# Side-chain replacements in a minibinder for a bacterial racemase family protein

The target is a bacterial aspartate/glutamate racemase family protein.

Target sequence: MFSVNFADLATLQHQNDWIEISDILVEAAQKLQMAGAGMVLIGTNTMHRVADAIEARISIPLLHIADVTADAIKAQGLGQVGLLGTKFTMEQDFYRQRLIEHHGLEVLIPSESSREMVHQIIYDELCQGQFKPGSRQTVLAICQELVEAGAEGVILGCTELELLVGDAIAAAPLFPTTRIHAEAAVNLALGK

Starting minibinder: MKRRERKIVIIPPGFDGNKREAKKYFKELRLTALEFLDDGEELEIYPSNDTDHSIIEITFRKR

All structures and binding changes here are a computer model's predictions, not experimental observations.

## D16F, Y46F and I55Q

Problem: Binder Asp16 grazes the target's Gln13, Tyr46 rests on its Met1, and Ile55 meets its Val4 and Leu32. How does the starting design take D16F, Y46F and I55Q?

Solution: The mutant ranks worse, with no reliable pose, and is dropped. Polar glutamine may suit that greasy patch poorly, but any of the replacements could be responsible.

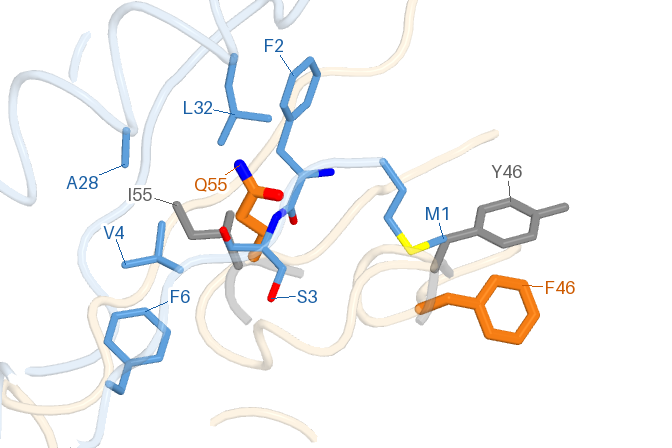
I55Q and Y46F laid onto the parent's pose near target Met1, Val4 and Leu32, with old side chains gray, new ones orange and target residues blue. In every panel, a dashed line is a polar contact in that particular model; the text follows the consensus of the predictions, so the two can differ.

## G40S

Problem: Gly40, in a binder loop, makes no lasting target contact. Does G40S matter?

Solution: The ranking is about level, so the parent stays. Serine also makes no steady contact.

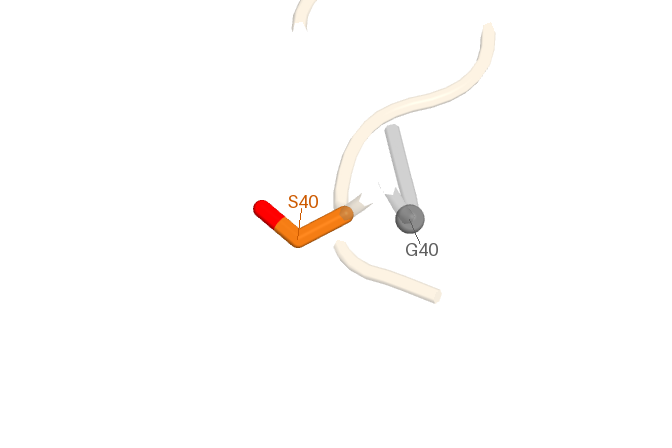
G40S, with no target residue close enough to draw.

## V9S, P12F and F36N

Problem: Binder Val9 pairs backbones with the target's strand and touches its Leu32 and Val40. Binder Pro12 meets target Phe6, and binder Phe36 covers target Glu183 and Val186. What follows from V9S, P12F and F36N?

Solution: A predicted gain makes this the new parent. Ser9 keeps the strand pairing, Phe12 lies against target Gly43, and Asn36 retains only a backbone hydrogen bond to target Lys192. Glycine may leave room for a ring, though the credit cannot be divided.

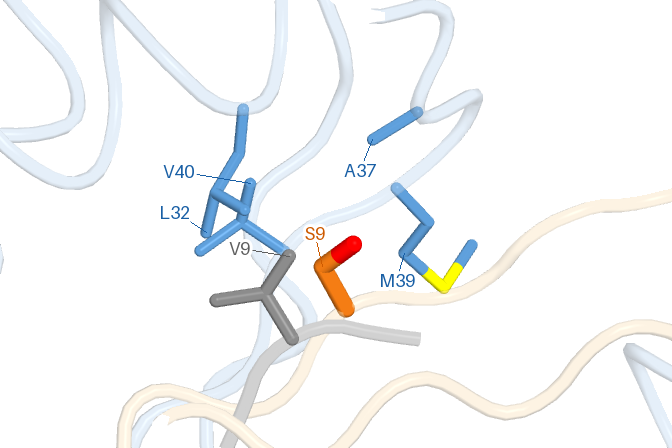
V9S beside target Leu32, Met39 and Val40.

## S9K, Y25Q and E57D

Problem: Binder Ser9 touches target Leu32, the binder's helical Tyr25 hydrogen-bonds to target His181, and binder Glu57 meets target Phe2. What about S9K, Y25Q and E57D?

Solution: This mutant is inferior by the score and has no dependable pose. A charge beside leucine or the missing tyrosine ring could explain it. The parent stays.

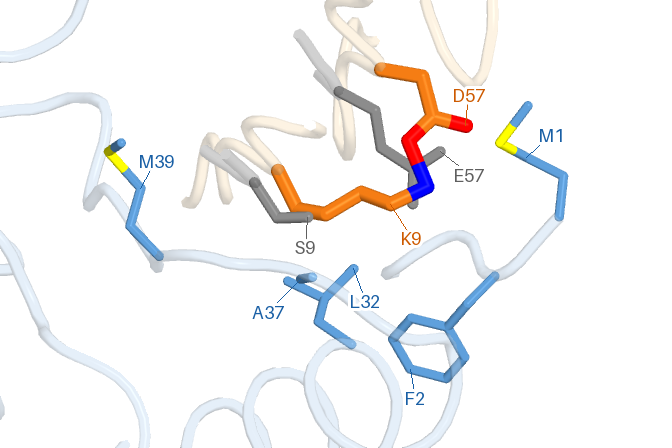
S9K and E57D near target Phe2, Leu32 and Met39.

## A33S and L37Q

Problem: Binder Ala33 brushes target Val186, and the loop residue Leu37 brushes target Leu190 and Lys192. How do A33S and L37Q fare?

Solution: They bring a predicted loss and are discarded. Both new side chains remain marginal contacts, which explains little, though each adds polarity beside a nonpolar surface.

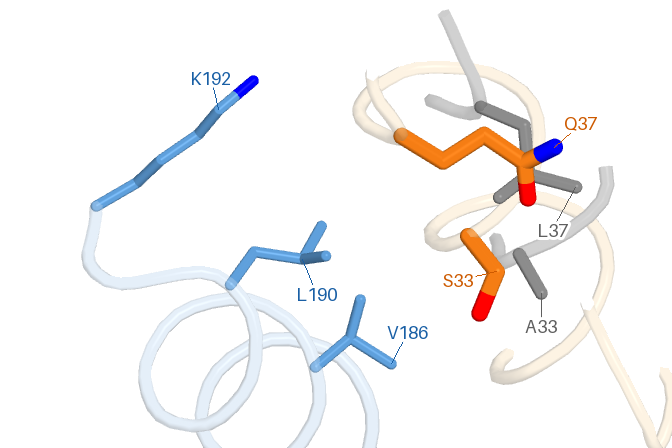
A33S and L37Q near target Val186, Leu190 and Lys192.

## I10V and F15R

Problem: Ile10, on the binder's first strand, contacts target Leu41. In the following loop, Phe15 meets target Ala10, Gln13 and Met47. What do I10V and F15R do?

Solution: The mutant ranks better and becomes the parent. Val10 still reaches target Leu41, Arg15 only skims the surface, and binder Ile8 picks up target Ala185 and Val186. The strand may settle more comfortably, but neither replacement is tested alone.

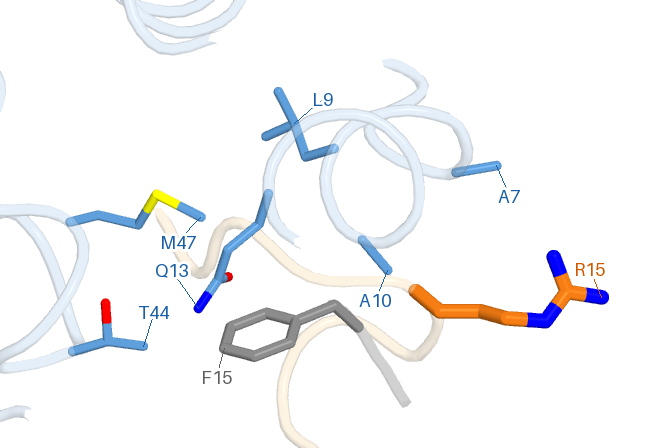
F15R near target Ala10, Gln13 and Met47.

## E28Y

Problem: Glu28, on the binder's helix, lies against target Arg179 and near the like-charged target Glu183. What happens with E28Y?

Solution: Tyrosine is superior by the score and is carried forward. It keeps the Arg179 contact, while binder Lys24 gains target Leu163. Removing the repulsion probably helps, and a ring offers arginine a broad face to lean on.

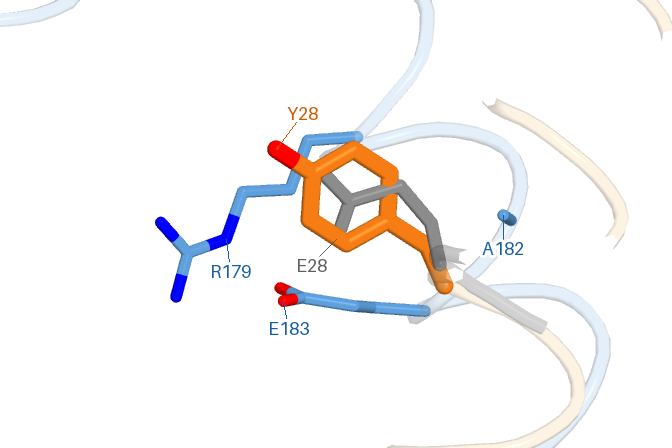
E28Y beside target Arg179 and Glu183.

## R30Y

Problem: The binder's helical Arg30 has no steady partner on the target. Does R30Y change anything?

Solution: The result is essentially a tie, leaving the parent in place. Tyrosine finds no partner either.

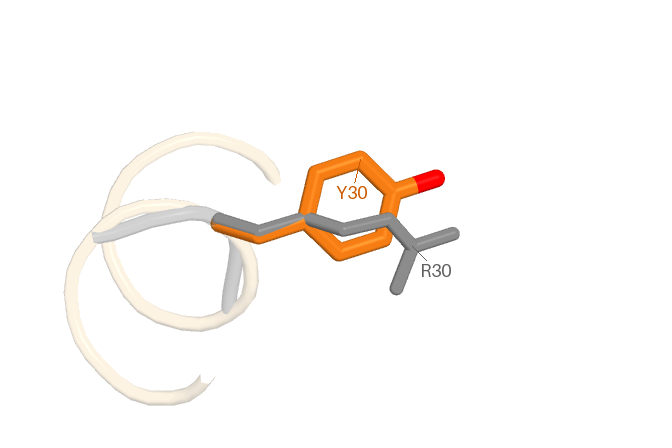
R30Y, with no target residue within drawing range.

## I11K and E21M

Problem: Binder Ile11 pairs with the target's strand and nestles among its Phe6, Ala29, Leu32 and Val40. Binder Glu21 hydrogen-bonds to target Thr159, near target Glu160. How do I11K and E21M compare?

Solution: The predicted loss is large, no credible pose emerges, and the parent stays. Burying lysine in a hydrophobic pocket is a likely cost, though methionine also cannot replace glutamate's hydrogen bond.

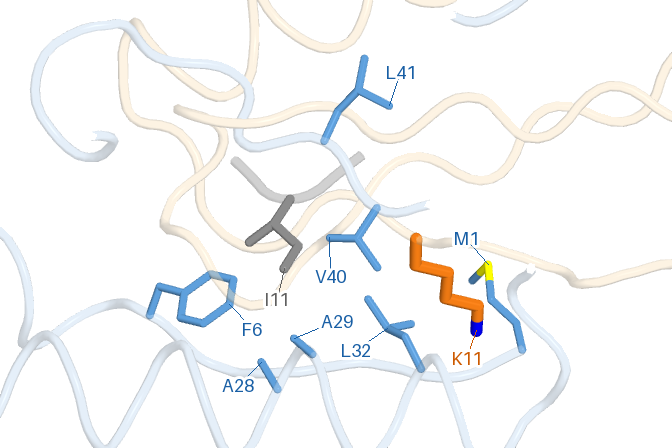
I11K laid onto the parent's pose among target Phe6, Ala29, Leu32 and Val40.

## R20H and A33Y

Problem: On the binder's helix, Arg20 lies against target Glu160 and Ala33 just reaches target Val186. What comes of R20H and A33Y?

Solution: The pair ranks far worse and is dropped. His20 loses steady target contact, and Tyr33 still only grazes Val186. Shorter, mostly neutral histidine is plausibly a poor partner for glutamate, but the tyrosine may share the blame.

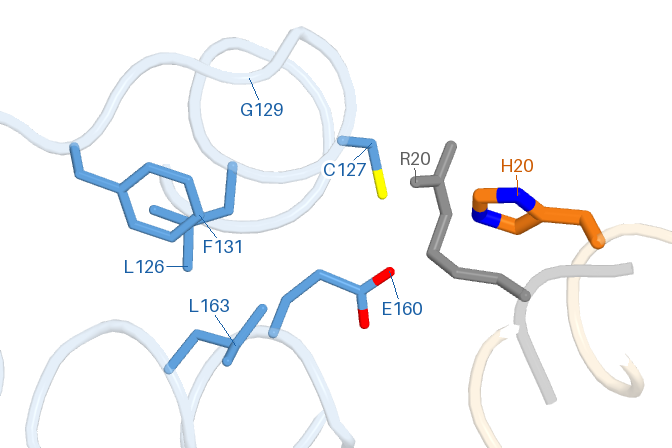
R20H near target Cys127, Glu160 and Leu163.

## Y25L and L37F

Problem: Binder Tyr25 contacts target Gly43, Thr178 and Ala182 and hydrogen-bonds to target His181. Binder Leu37 skims target Leu190. Where do Y25L and L37F land?

Solution: Below the parent, which is kept: this is a predicted loss. Leu25 retains much of the packing but loses Gly43 and the hydrogen bond, while Phe37 remains peripheral. Together with the earlier glutamine, this suggests that tyrosine's reach and hydroxyl matter.

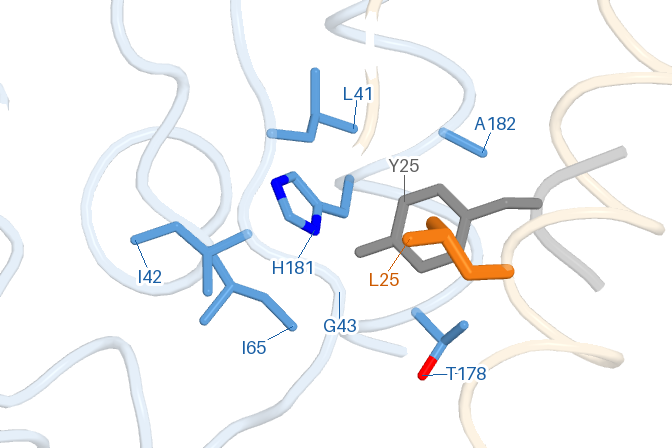
Y25L near target Gly43, Thr178, His181 and Ala182.

## K24H, L29F and F60I

Problem: Binder Lys24 forms a salt bridge with target Glu162. Binder Leu29 meets target Ala182 and Val186, and Phe60, on the binder's last strand, covers target Val186, Ala189 and Leu190. What is the effect of K24H, L29F and F60I?

Solution: The mutant is inferior by the score and is set aside. His24 trades the salt bridge for a hydrogen bond, Phe29 finds no new partners, and Ile60 holds only Leu190. Lost charge pairing and reduced coverage may both contribute.

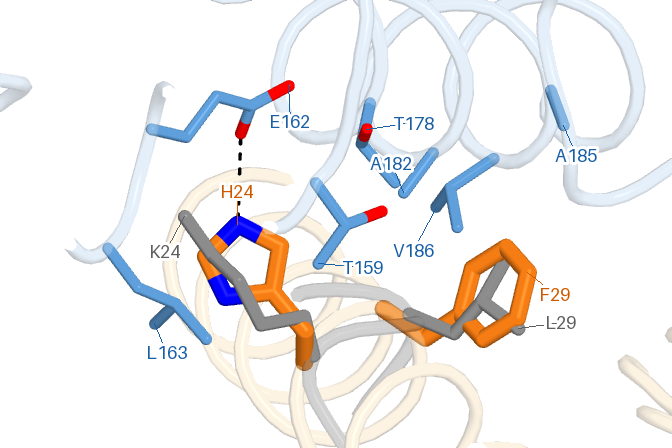
K24H and L29F near target Glu162, Ala182 and Val186.

## E21V, K24Y and Y28M

Problem: Along the binder's helix, Glu21 hydrogen-bonds to target Thr159, Lys24 pairs with target Glu162, and Tyr28 leans on target Arg179. How do E21V, K24Y and Y28M perform?

Solution: They rank far worse, so the parent stands. Val21 loses the hydrogen bond and Met28 still touches Arg179. Tyr24 spreads over more of the target and hydrogen-bonds to Glu162, but, like histidine, gives up the salt bridge, which may be part of the cost.

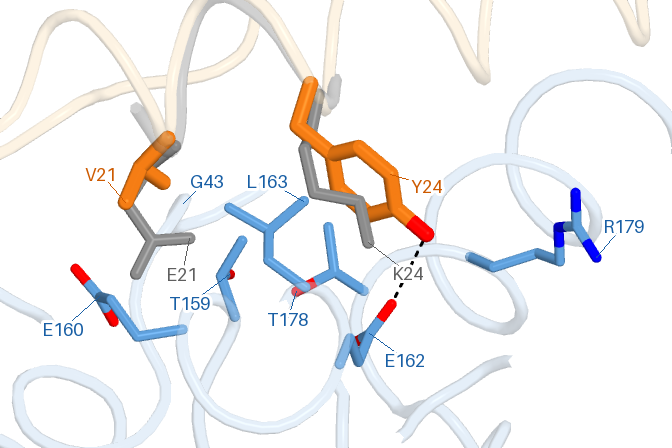
K24Y and E21V near target Thr159, Glu160 and Glu162.

## R6M

Problem: Arg6 begins the binder's first strand, touching target Ala189 and hydrogen-bonding to its backbone. What does R6M do?

Solution: It produces a large predicted loss and is not kept. Met6 gives up the hydrogen bond and touches target Gly38, Met39 and Ala189. Evidently, wider contact need not improve a prediction.

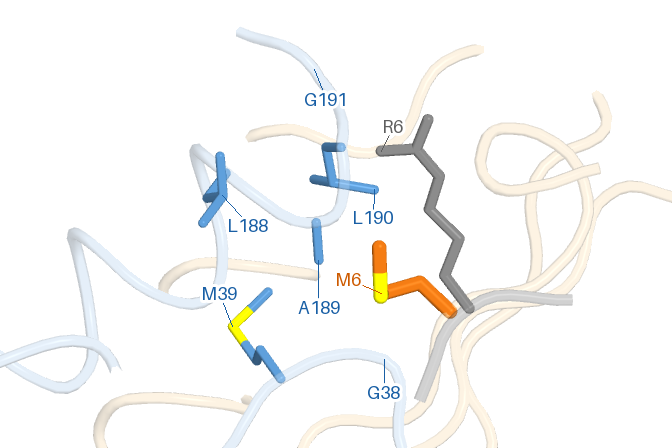
R6M beside target Gly38, Met39 and Ala189.

## R6E

Problem: The parent still has Arg6 bonded to the backbone of target Ala189. How does reversing its charge with R6E turn out?

Solution: This mutant ranks better and takes over as parent. Glu6 touches Ala189 without the hydrogen bond, so losing that bond cannot alone explain methionine's result. Binder Met1 now packs against target Leu190 and bonds to its backbone. The position may prefer a charged residue, though the contacts do not establish why.

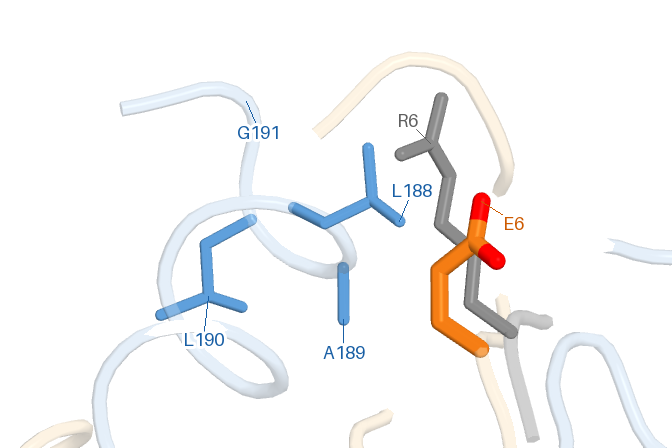
R6E beside target Ala189 and Leu190.

## P13Y

Problem: Pro13, in the loop after the binder's first strand, touches target Ile42, Thr44 and Met47. What happens with P13Y?

Solution: Tyrosine is far inferior by the score, and proline stays. Tyr13 keeps Met47 but shifts to target Ile21 and Leu25, while binder Ile11 loses target Phe6. Compact, rigid proline probably holds the loop closer to the target's strand.

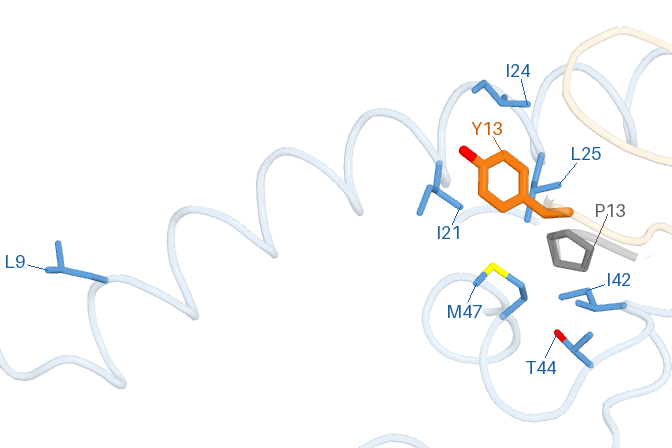
P13Y among target Ile21, Leu25, Ile42 and Met47.

## Y28E and A33F

Problem: Binder Tyr28 rests on target Thr178 and Arg179, and binder Ala33 grazes target Val186 and Leu190. What about Y28E with A33F?

Solution: A large predicted loss leaves the parent unchanged. Glu28 keeps only Arg179, while Phe33 presses against Val186 and Leu190. Undoing the earlier tyrosine gain is a likely factor, although the bulkier phenylalanine may also hurt.

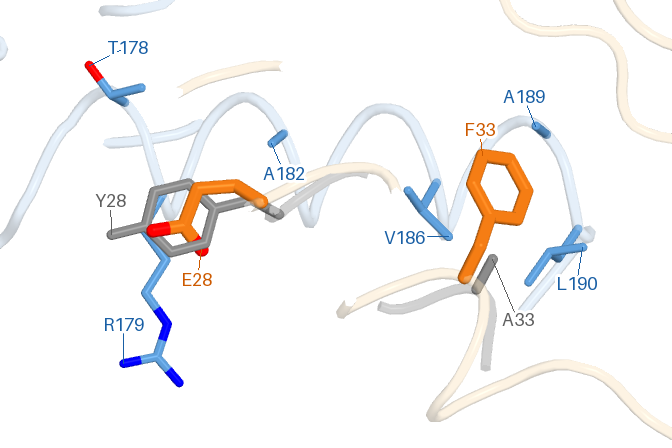
Y28E and A33F near target Arg179, Val186 and Leu190.

## T32K

Problem: Thr32, on the binder's helix, sits against target Glu183 and Val186. How does T32K fare?

Solution: It ranks worse and is dropped. Lys32 touches the same residues without forming a salt bridge, and binder Leu29 loses target Val186. The longer side chain may disturb the helix's fit.

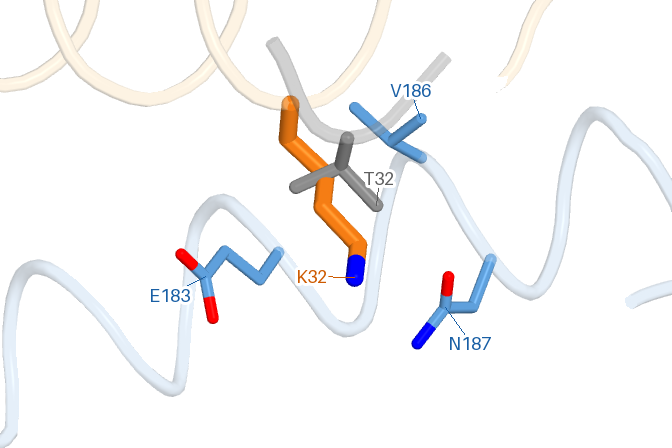
T32K beside target Glu183, Val186 and Asn187.

## What this target wants from a binder

The best design carries R6E, V9S, I10V, P12F, F15R, E28Y and F36N. It ranks far better than the start, with a confidently predicted interface.

Final sequence: MKRREEKISVIFPGRDGNKREAKKYFKYLRLTALENLDDGEELEIYPSNDTDHSIIEITFRKR

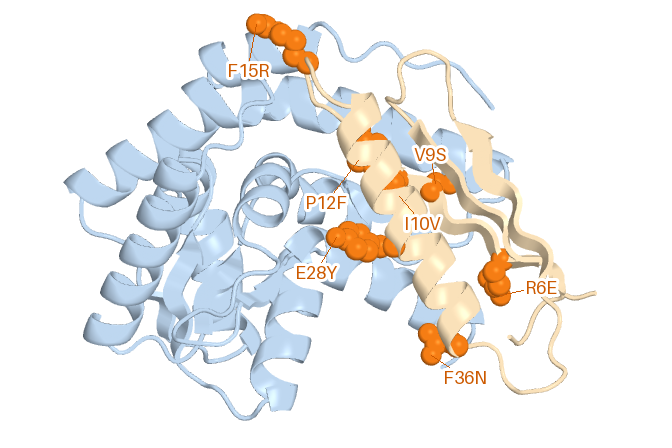
The final complex, with the target pale blue, the binder pale orange and side chains that differ from the start as orange spheres.

The predictions favor a binder strand, residues 7 to 11, paired with the target's backbone from Gly38 to Gly43. Binder Ile8, Val10 and Ile11 supply hydrophobic packing, serine suffices at position 9, and proline suits position 13. At binder position 6, glutamate leads arginine, with methionine far behind.

On the binder's helix, they favor Tyr25 against target His181, Tyr28 against target Arg179, and positively charged Arg20 and Lys24 near target Glu160 and Glu162. Binder Leu29, compact Thr32 and aromatic Phe60 cover the patch around target Val186.

The predictions argue against methionine at binder position 6, tyrosine at 13 and lysine at 32. More tentatively, since these changes come in combinations, they discourage lysine at 9 or 11, nonpolar residues at 21, and replacing Tyr25 or Ala33.